# Designing a helical minibinder against a MerR-type domain

The target is an HTH merR-type domain-containing protein from *Kibdelosporangium phytohabitans*, and the binder is a 92-residue minibinder.

Target sequence: MIDSQFTYTVSEVAEQSGVAASAIRFYEKHGIITGTRTSGNQRRFTEDAACRVKVARVAQRIGYKVAEIADLLDGLPNNPKTEDWQRLHDDLIKEAEKRIAEINAQLAALKTGDKLCELPGSPTLS

Starting design: SAVQKALQVIEQILLVLDHIRDTGKFGDEEIDFLQDFLRELREVADPSTAEATRRVGRILEHLARNRGSRRALRQARAQVAQVQADLERMLQ

Backbone model:
Amino acid sequence: MIDSQFTYTVSEVAEQSGVAASAIRFYEKHGIITGTRTSGNQRRFTEDAACRVKVARVAQRIGYKVAEIADLLDGLPNNPKTEDWQRLHDDLIKEAEKRIAEINAQLAALKTGDKLCELPGSPTLS
Amino acid sequence: SAVQKALQVIEQILLVLDHIRDTGKFGDEEIDFLQDFLRELREVADPSTAEATRRVGRILEHLARNRGSRRALRQARAQVAQVQADLERMLQ
């Protein structure tokens, strides 16, 4: 069962997830995805590998460290279901919402009349 | 587009730089990853990204000569992020 699910190549995972092929080696090295080797010593990945990489890219942009991304994905069962992915997506949404709220708070502070510069406006010249 | 392909590689360079910062580990393996990404950046380069590609090369070469310097790492990270921002403006 599990061996029949290891069919995707490095190139296919990279293309499906929108990363450079060299990134797949980095992600595998750090436990973000897991592959197996064929009898011909070529790496093969499961169908969910591209999705794991996509999650890693989003988490990276939000500010997760590599080890945190690996821990996040390690919480998935071996054959993740829609519910498992939904929990991860909800966690990422909450983190992103937190960052948006922090930006909005700063914006609100700017809107209460604080000036970026205390200098008078440009003088009018004739 | 060549700019989008370059940005994909640069995103991974930033990931490695941030990983080095977070772990404090900057050995031969990290150099190998950065060299692989730089090679790929050169492979996807075209005239529109050639200068950005040369800039990243110079930044990473300087960093490799200064492995023990946290300042050099911060500078390299900031400089690569500036290259990223410059390329992103080209897409607008």

All structures and outcomes here are computed rather than measured, so real binding may differ.

The binder meets the target with its first two helices. On helix 1, L15, V16 and H19 gather around target F26, Q12 reaches target A23 and Y27, and E11 pairs with target R57 and R61. On helix 2, F33 also lies against target F26, while E29 and D36 form salt bridges with target K29 and R25, respectively. Binder F37 and E40 sit near target S22, where a loop has just given way to a helix.

Each step makes one replacement in the binder and compares it with the parent sequence, meaning the best design so far.

## Step 1: R65Q

The R65Q variant is predicted to bind the target about as well as the parent sequence. Binder position 65 lies on helix 3, where neither arginine nor glutamine keeps a steady contact with the target. That probably explains why removing the charge matters so little. The parent keeps R65.

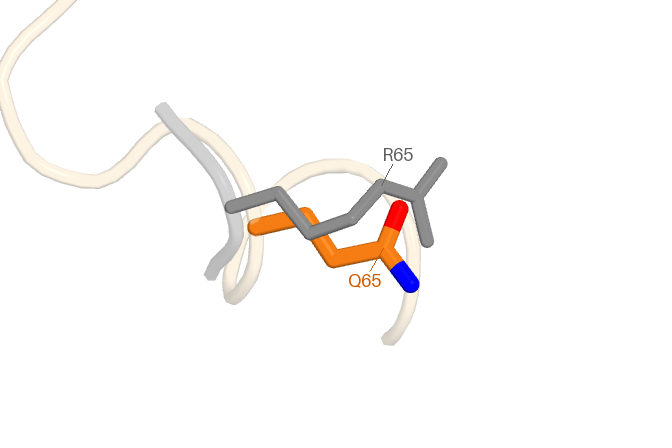
R65Q, with the old side chain in gray and the new one in orange; target residues, blue in close-ups, are too distant to be drawn here. Throughout, dashed lines are the polar contacts of just the one model drawn; the description keeps to bonds found in a majority of the models.

## Step 2: E40L

Assuming the binder acquires E40L, the complex is expected to be far less stable. On helix 2, E40 hydrogen-bonds to the backbone of target A21 and S22 and to the S22 side chain. Leucine retains only the packing against target A20. The first turn of a helix exposes backbone NH groups that suit a carboxylate, and leucine likely suffers because it cannot accept their hydrogen bonds. E40 stays.

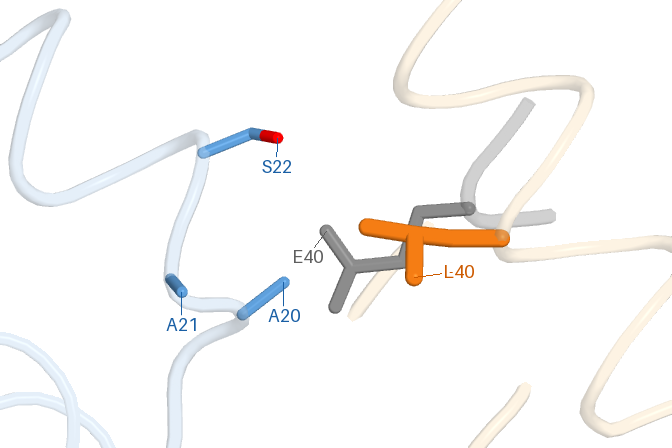
E40L beside target A20, A21 and S22.

## Step 3: F37W

For the F37W variant, predicted affinity falls steeply relative to the parent sequence. F37, on helix 2, rests against target S22 and A23. Tryptophan keeps these contacts, reaches target F26 and hydrogen-bonds to S22, but binder E40 loses its bond to the backbone of target A21. The larger ring may disturb the fit of its neighbour, so added contacts need not mean a better interface. The replacement is dropped.

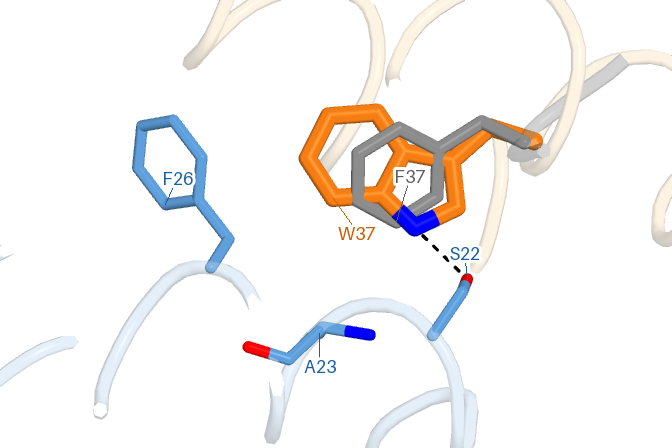
F37W with target S22, A23 and F26.

## Step 4: F33V

F33V is expected to weaken the complex greatly. From helix 2, the phenyl ring spans target R25, F26 and K29, whereas valine reaches only F26. The losses spread: binder Q12 leaves target A23, binder L15 leaves target F26, and binder E40 loses its bond to the backbone of target S22. This suggests that F33 helps seat both helices, and it is retained.

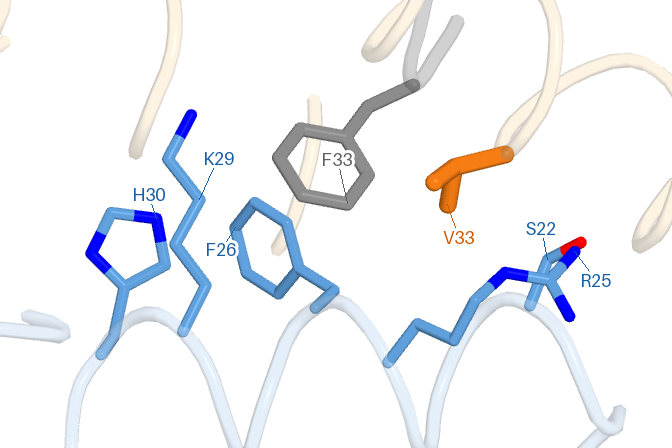
F33V among target S22, R25, F26, K29 and H30.

## Step 5: E40I

Computed against the parent sequence, E40I is negative for binding. Isoleucine only grazes target A20 and S22 and makes none of glutamate's hydrogen bonds. As with leucine, a hydrocarbon side chain seems a poor partner for the polar start of this target helix. The parent is unchanged.

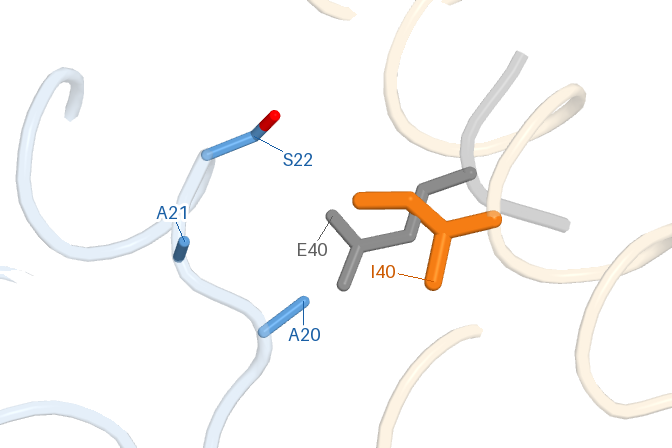
E40I near target A20, A21 and S22.

## Step 6: F33W

The F33W variant is predicted to bind the target worse. Tryptophan keeps target F26 and K29 but exchanges R25 for H30, and binder E29 stops packing against target K29. Taken with the valine result, this suggests a site that matches the size and shape of phenylalanine. F33 remains.

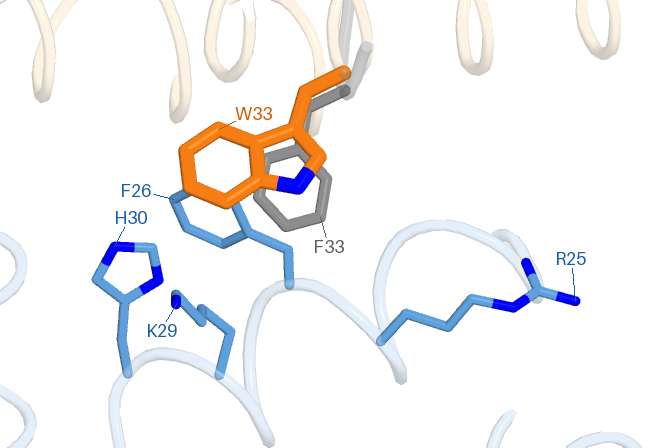
F33W with target R25, F26, K29 and H30.

## Step 7: E29I

If the binder acquires E29I, the modelled complex becomes far less stable. Binder E29, on helix 2, both lies against target K29 and forms a salt bridge with it. Isoleucine has no charge and hardly reaches the lysine, and binder E40 also loses its bond to the backbone of target A21. The missing charge pair is a likely cause, and E29 is kept.

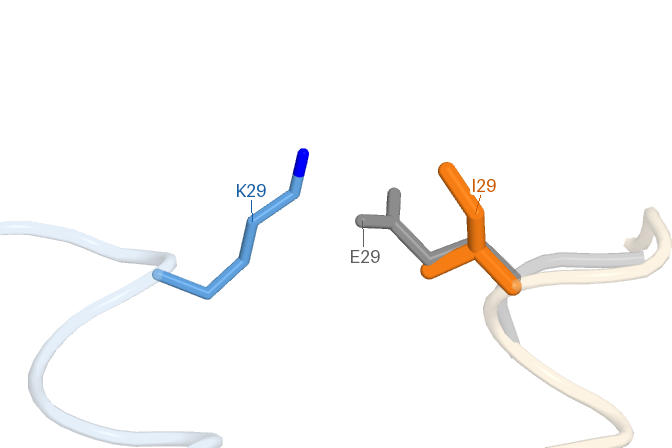
Binder replacement E29I opposite target K29.

## Step 8: Q12F

For the Q12F variant, predicted affinity rises relative to the parent sequence. On helix 1, glutamine touches target A23 and hydrogen-bonds to target Y27. Phenylalanine gives up that bond and packs against target V19, A23 and Y27, a largely nonpolar patch that plausibly favors a ring over an amide.

The surroundings adjust too. Binder F37 gains contact with target F26, and binder E40 with target A21. Binder E11 loses a backbone hydrogen bond with target Q60, and binder L15 leaves target Y27. Q12F is carried forward into the parent sequence.

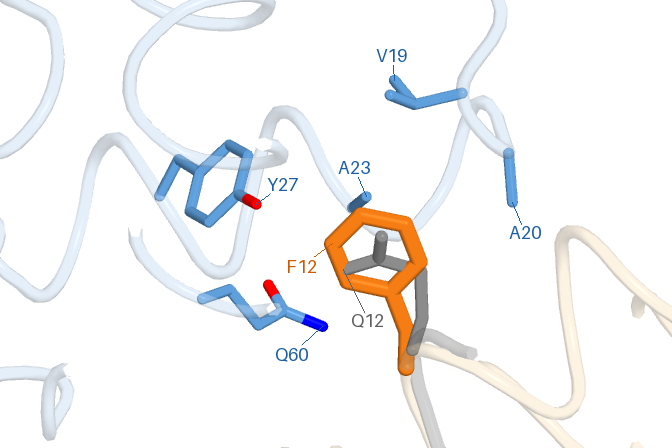
Q12F among target V19, A20, A23, Y27 and Q60.

## Step 9: E11K

Note that E11K is expected to weaken the complex severely. E11, on helix 1, forms salt bridges with target R57 and R61. Lysine finds no lasting contact, and the binder adopts a different pose. Placing a positive charge opposite these arginines probably turns attraction into repulsion. The parent keeps E11.

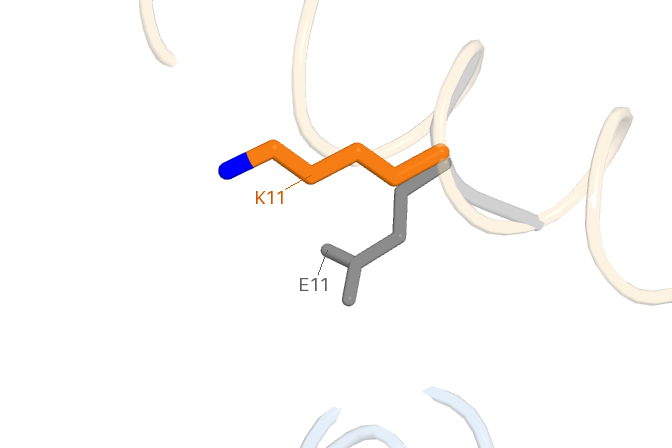
E11K, with the old binder laid onto the new pose and no target residue near enough to draw.

## Step 10: E11Q

The computed outcome of E11Q is negative for binding. Glutamine is close to glutamate in size and can form hydrogen bonds, yet it holds neither target R57 nor R61, and the pose again changes. This near match in shape points to the negative charge as the useful feature. The replacement is not adopted.

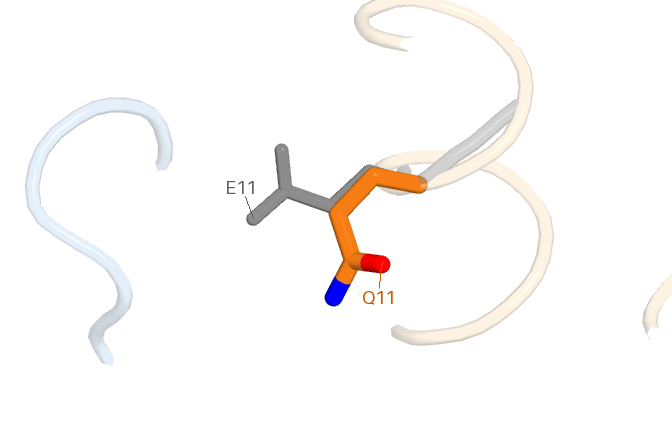
E11Q, with the old binder superimposed on the new pose and no target residue in drawing range.

## Step 11: E11R

The E11R variant is predicted to bind the target far worse. The salt bridges to target R57 and R61 disappear, arginine finds no steady partner, and the binder sits differently. The series fits an electrostatic explanation, since neutralizing position 11 is costly and reversing its charge costs more. E11 stays.

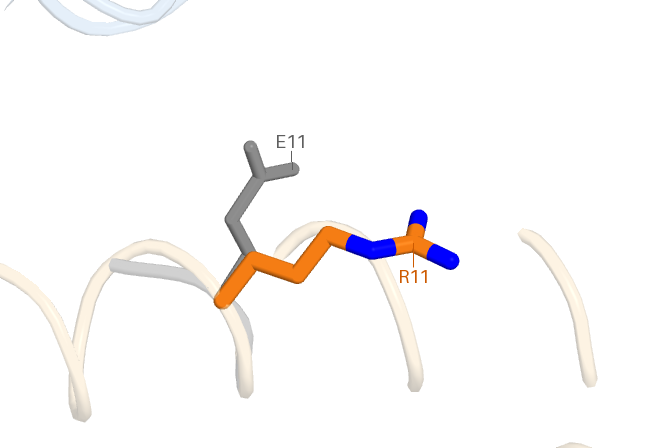
E11R, with the old binder overlaid on the new pose and the target too distant to show.

## Step 12: L15V

Assuming the binder acquires L15V, the complex is expected to be about as stable as before. L15, on helix 1, contacts target F26, Q60 and V66, while the shorter valine retains only Q60. Binder F12 moves from target V19 to F26, and binder F37 loses its contact with that ring. Repacking by F12 may offset the smaller side chain. With no clear gain, the parent keeps L15.

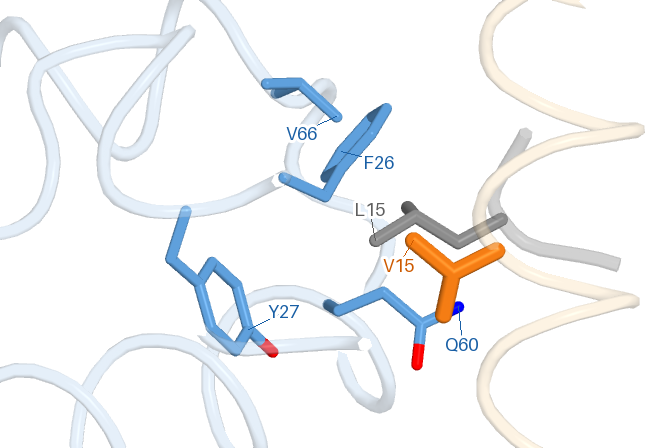
L15V with target F26, Y27, Q60 and V66.

## Step 13: V16A

For the V16A variant, predicted affinity stays about level. Alanine still touches target F26 from helix 1, so valine's extra bulk appears dispensable.

Elsewhere, binder F12 gains target Q60, and binder F33 trades target R25 for H30. Binder H19 loses a hydrogen bond to target H30, while target R25 loses a salt bridge with binder D32 and comes near the like-charged binder R39. These shifts have no clear net effect, and V16 is retained.

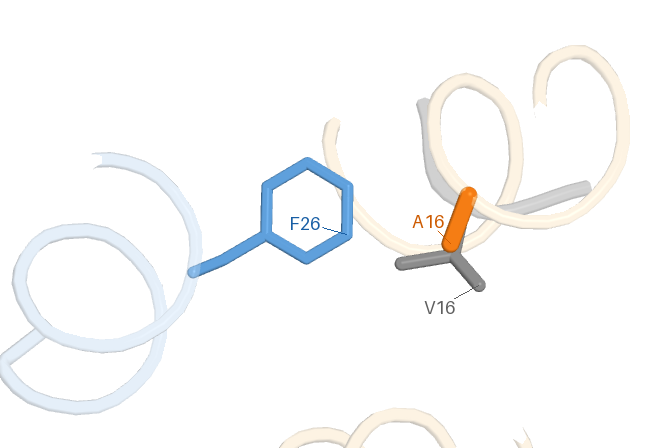
V16A beside target F26.

## Step 14: E29F

E29F is expected to weaken the complex. Phenylalanine preserves packing against target K29 but cannot form the salt bridge. Both hydrophobic residues tried at binder position 29 fall short of glutamate, suggesting that contact with the lysine cannot substitute for pairing with its charge. The parent is unchanged.

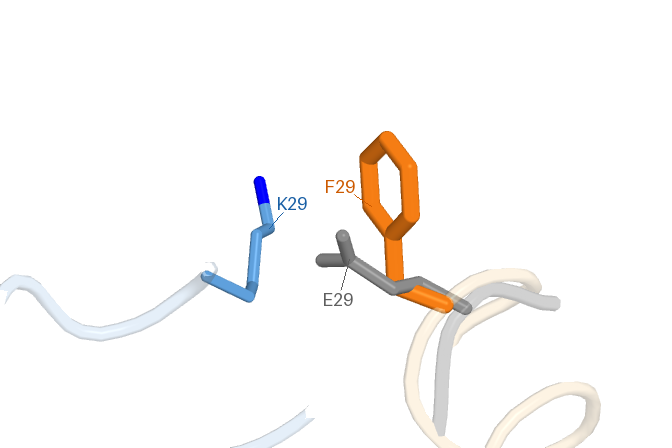
Binder replacement E29F next to target K29.

## Step 15: L15M

Compared with the parent sequence, L15M is computed to be negative for binding. Methionine keeps leucine's contacts with target F26, Q60 and V66 and adds Y27, while binder H19 stops packing against target H30. That loss, or the cost of ordering a flexible side chain, may contribute, but the contacts do not settle the cause. L15 remains.

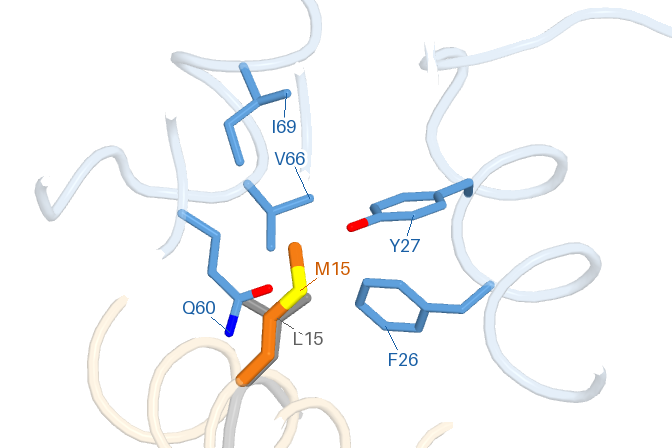
L15M among target F26, Y27, Q60, V66 and I69.

## Step 16: F37N

The F37N variant is predicted to bind the target worse. Asparagine exchanges the ring's packing against target S22, A23 and F26 for a hydrogen bond to S22. Binder V9 and E40 gain packing with target A20 and S22, respectively, and binder F12 shifts from target V19 to F26. The new bond may not repay the cost of taking an amide out of water. The replacement is dropped.

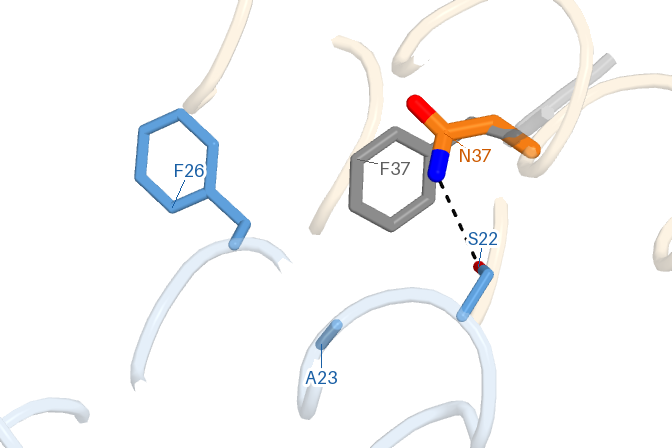
F37N near target S22, A23 and F26.

## Step 17: F37G

If the binder acquires F37G, the modelled complex becomes more stable. Glycine gives up the ring's packing and only brushes target S22. The gains appear on helix 1, where binder Q8 settles against target G18 and V19, and binder V9 against target A20. Binder F12 leaves target V19 and Y27 and now lies on S22, A23 and F26, while binder L15 loses target V66.

Removing the side chain may let helix 1 sit closer to the target loop in a way that phenylalanine, tryptophan and asparagine do not. Glycine usually destabilizes helices, so this is probably a matter of local fit. F37G joins Q12F in the parent sequence.

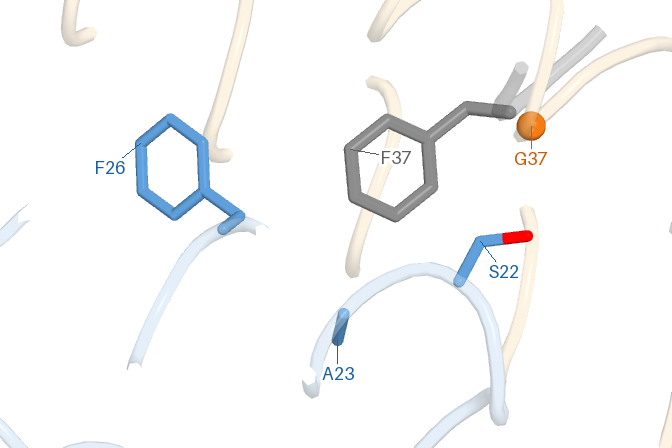
F37G with target S22, A23 and F26.

## Step 18: Q8N

For the Q8N variant, predicted affinity stays about level with the new parent sequence. Q8, on helix 1, hydrogen-bonds to the backbone of target G18 and rests against G18 and V19. The shorter asparagine merely skims target G18, V19 and A20. The contacts do not explain why this loss is tolerated. Q8 is kept.

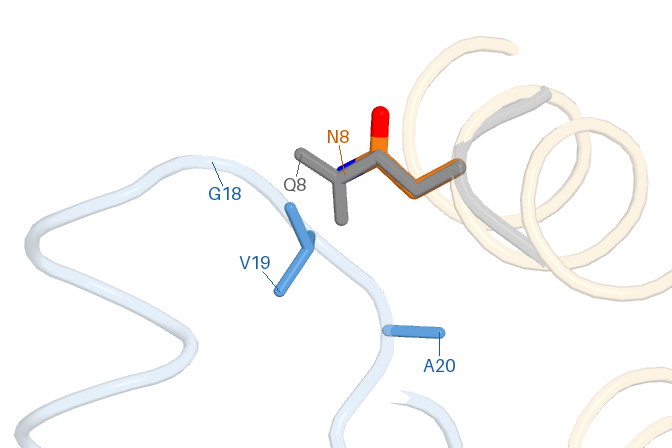
Q8N beside target G18, V19 and A20.

## Step 19: F12M

F12M is expected to leave the strength of the complex essentially unchanged. Methionine keeps contact with target S22 and A23 but loses F26. Binder Q8 gains target A20, and binder D36 loses a backbone hydrogen bond with target S22. A sizeable nonpolar side chain seems sufficient here, even without a ring. The parent keeps F12.

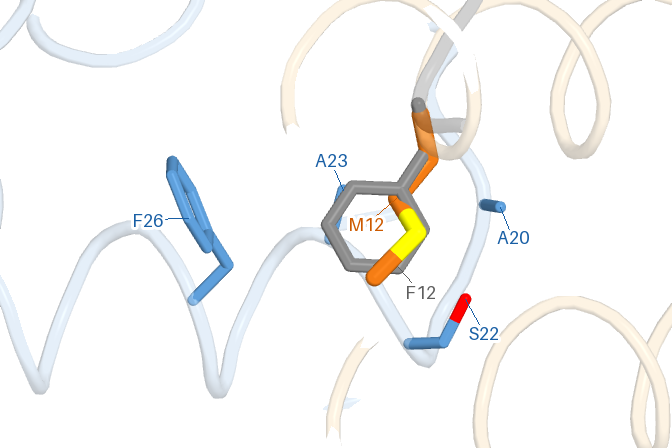
F12M with target A20, S22, A23 and F26.

## The final design

The best design overall carries Q12F and F37G. It is predicted to bind far better than the starting design, and its interface is modelled with confidence.

Final sequence: SAVQKALQVIEFILLVLDHIRDTGKFGDEEIDFLQDGLRELREVADPSTAEATRRVGRILEHLARNRGSRRALRQARAQVAQVQADLERMLQ

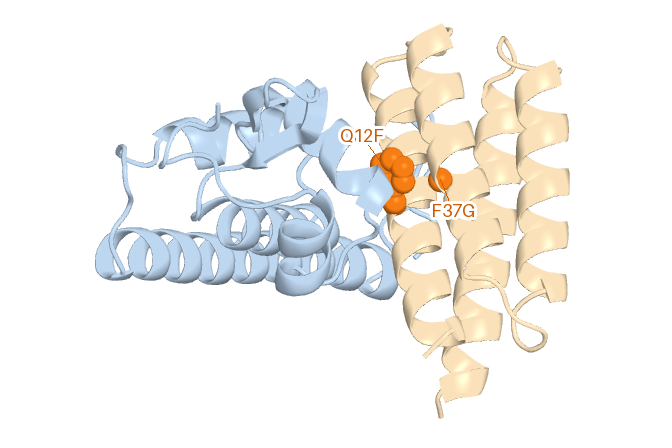
The final complex, with the target in pale blue, the binder in pale orange and the replacements Q12F and F37G marked by orange spheres.

## What this target wants from a binder

The predictions favor a nonpolar centre around target A23 and F26, bordered by acidic binder residues. Glutamate is preferred at binder position 11 for target R57 and R61, at position 29 for target K29, and at position 40 for the helix start at target A21 and S22. Binder D32 and D36 also pair with target R25, although no step tests them.

In the centre, the predictions favor phenylalanine at binder position 33, phenylalanine or methionine at 12, and leucine or valine at 15. Glycine is the best residue tried at 37, at least alongside F12. Positions 8 and 16 tolerate shorter side chains, and position 65, away from the interface, tolerates glutamine.

The changes to avoid, as modelled, are removing or reversing the charge at binder position 11, placing hydrophobic residues at 29 or 40, and using valine or tryptophan at 33, methionine at 15, or tryptophan or asparagine at 37.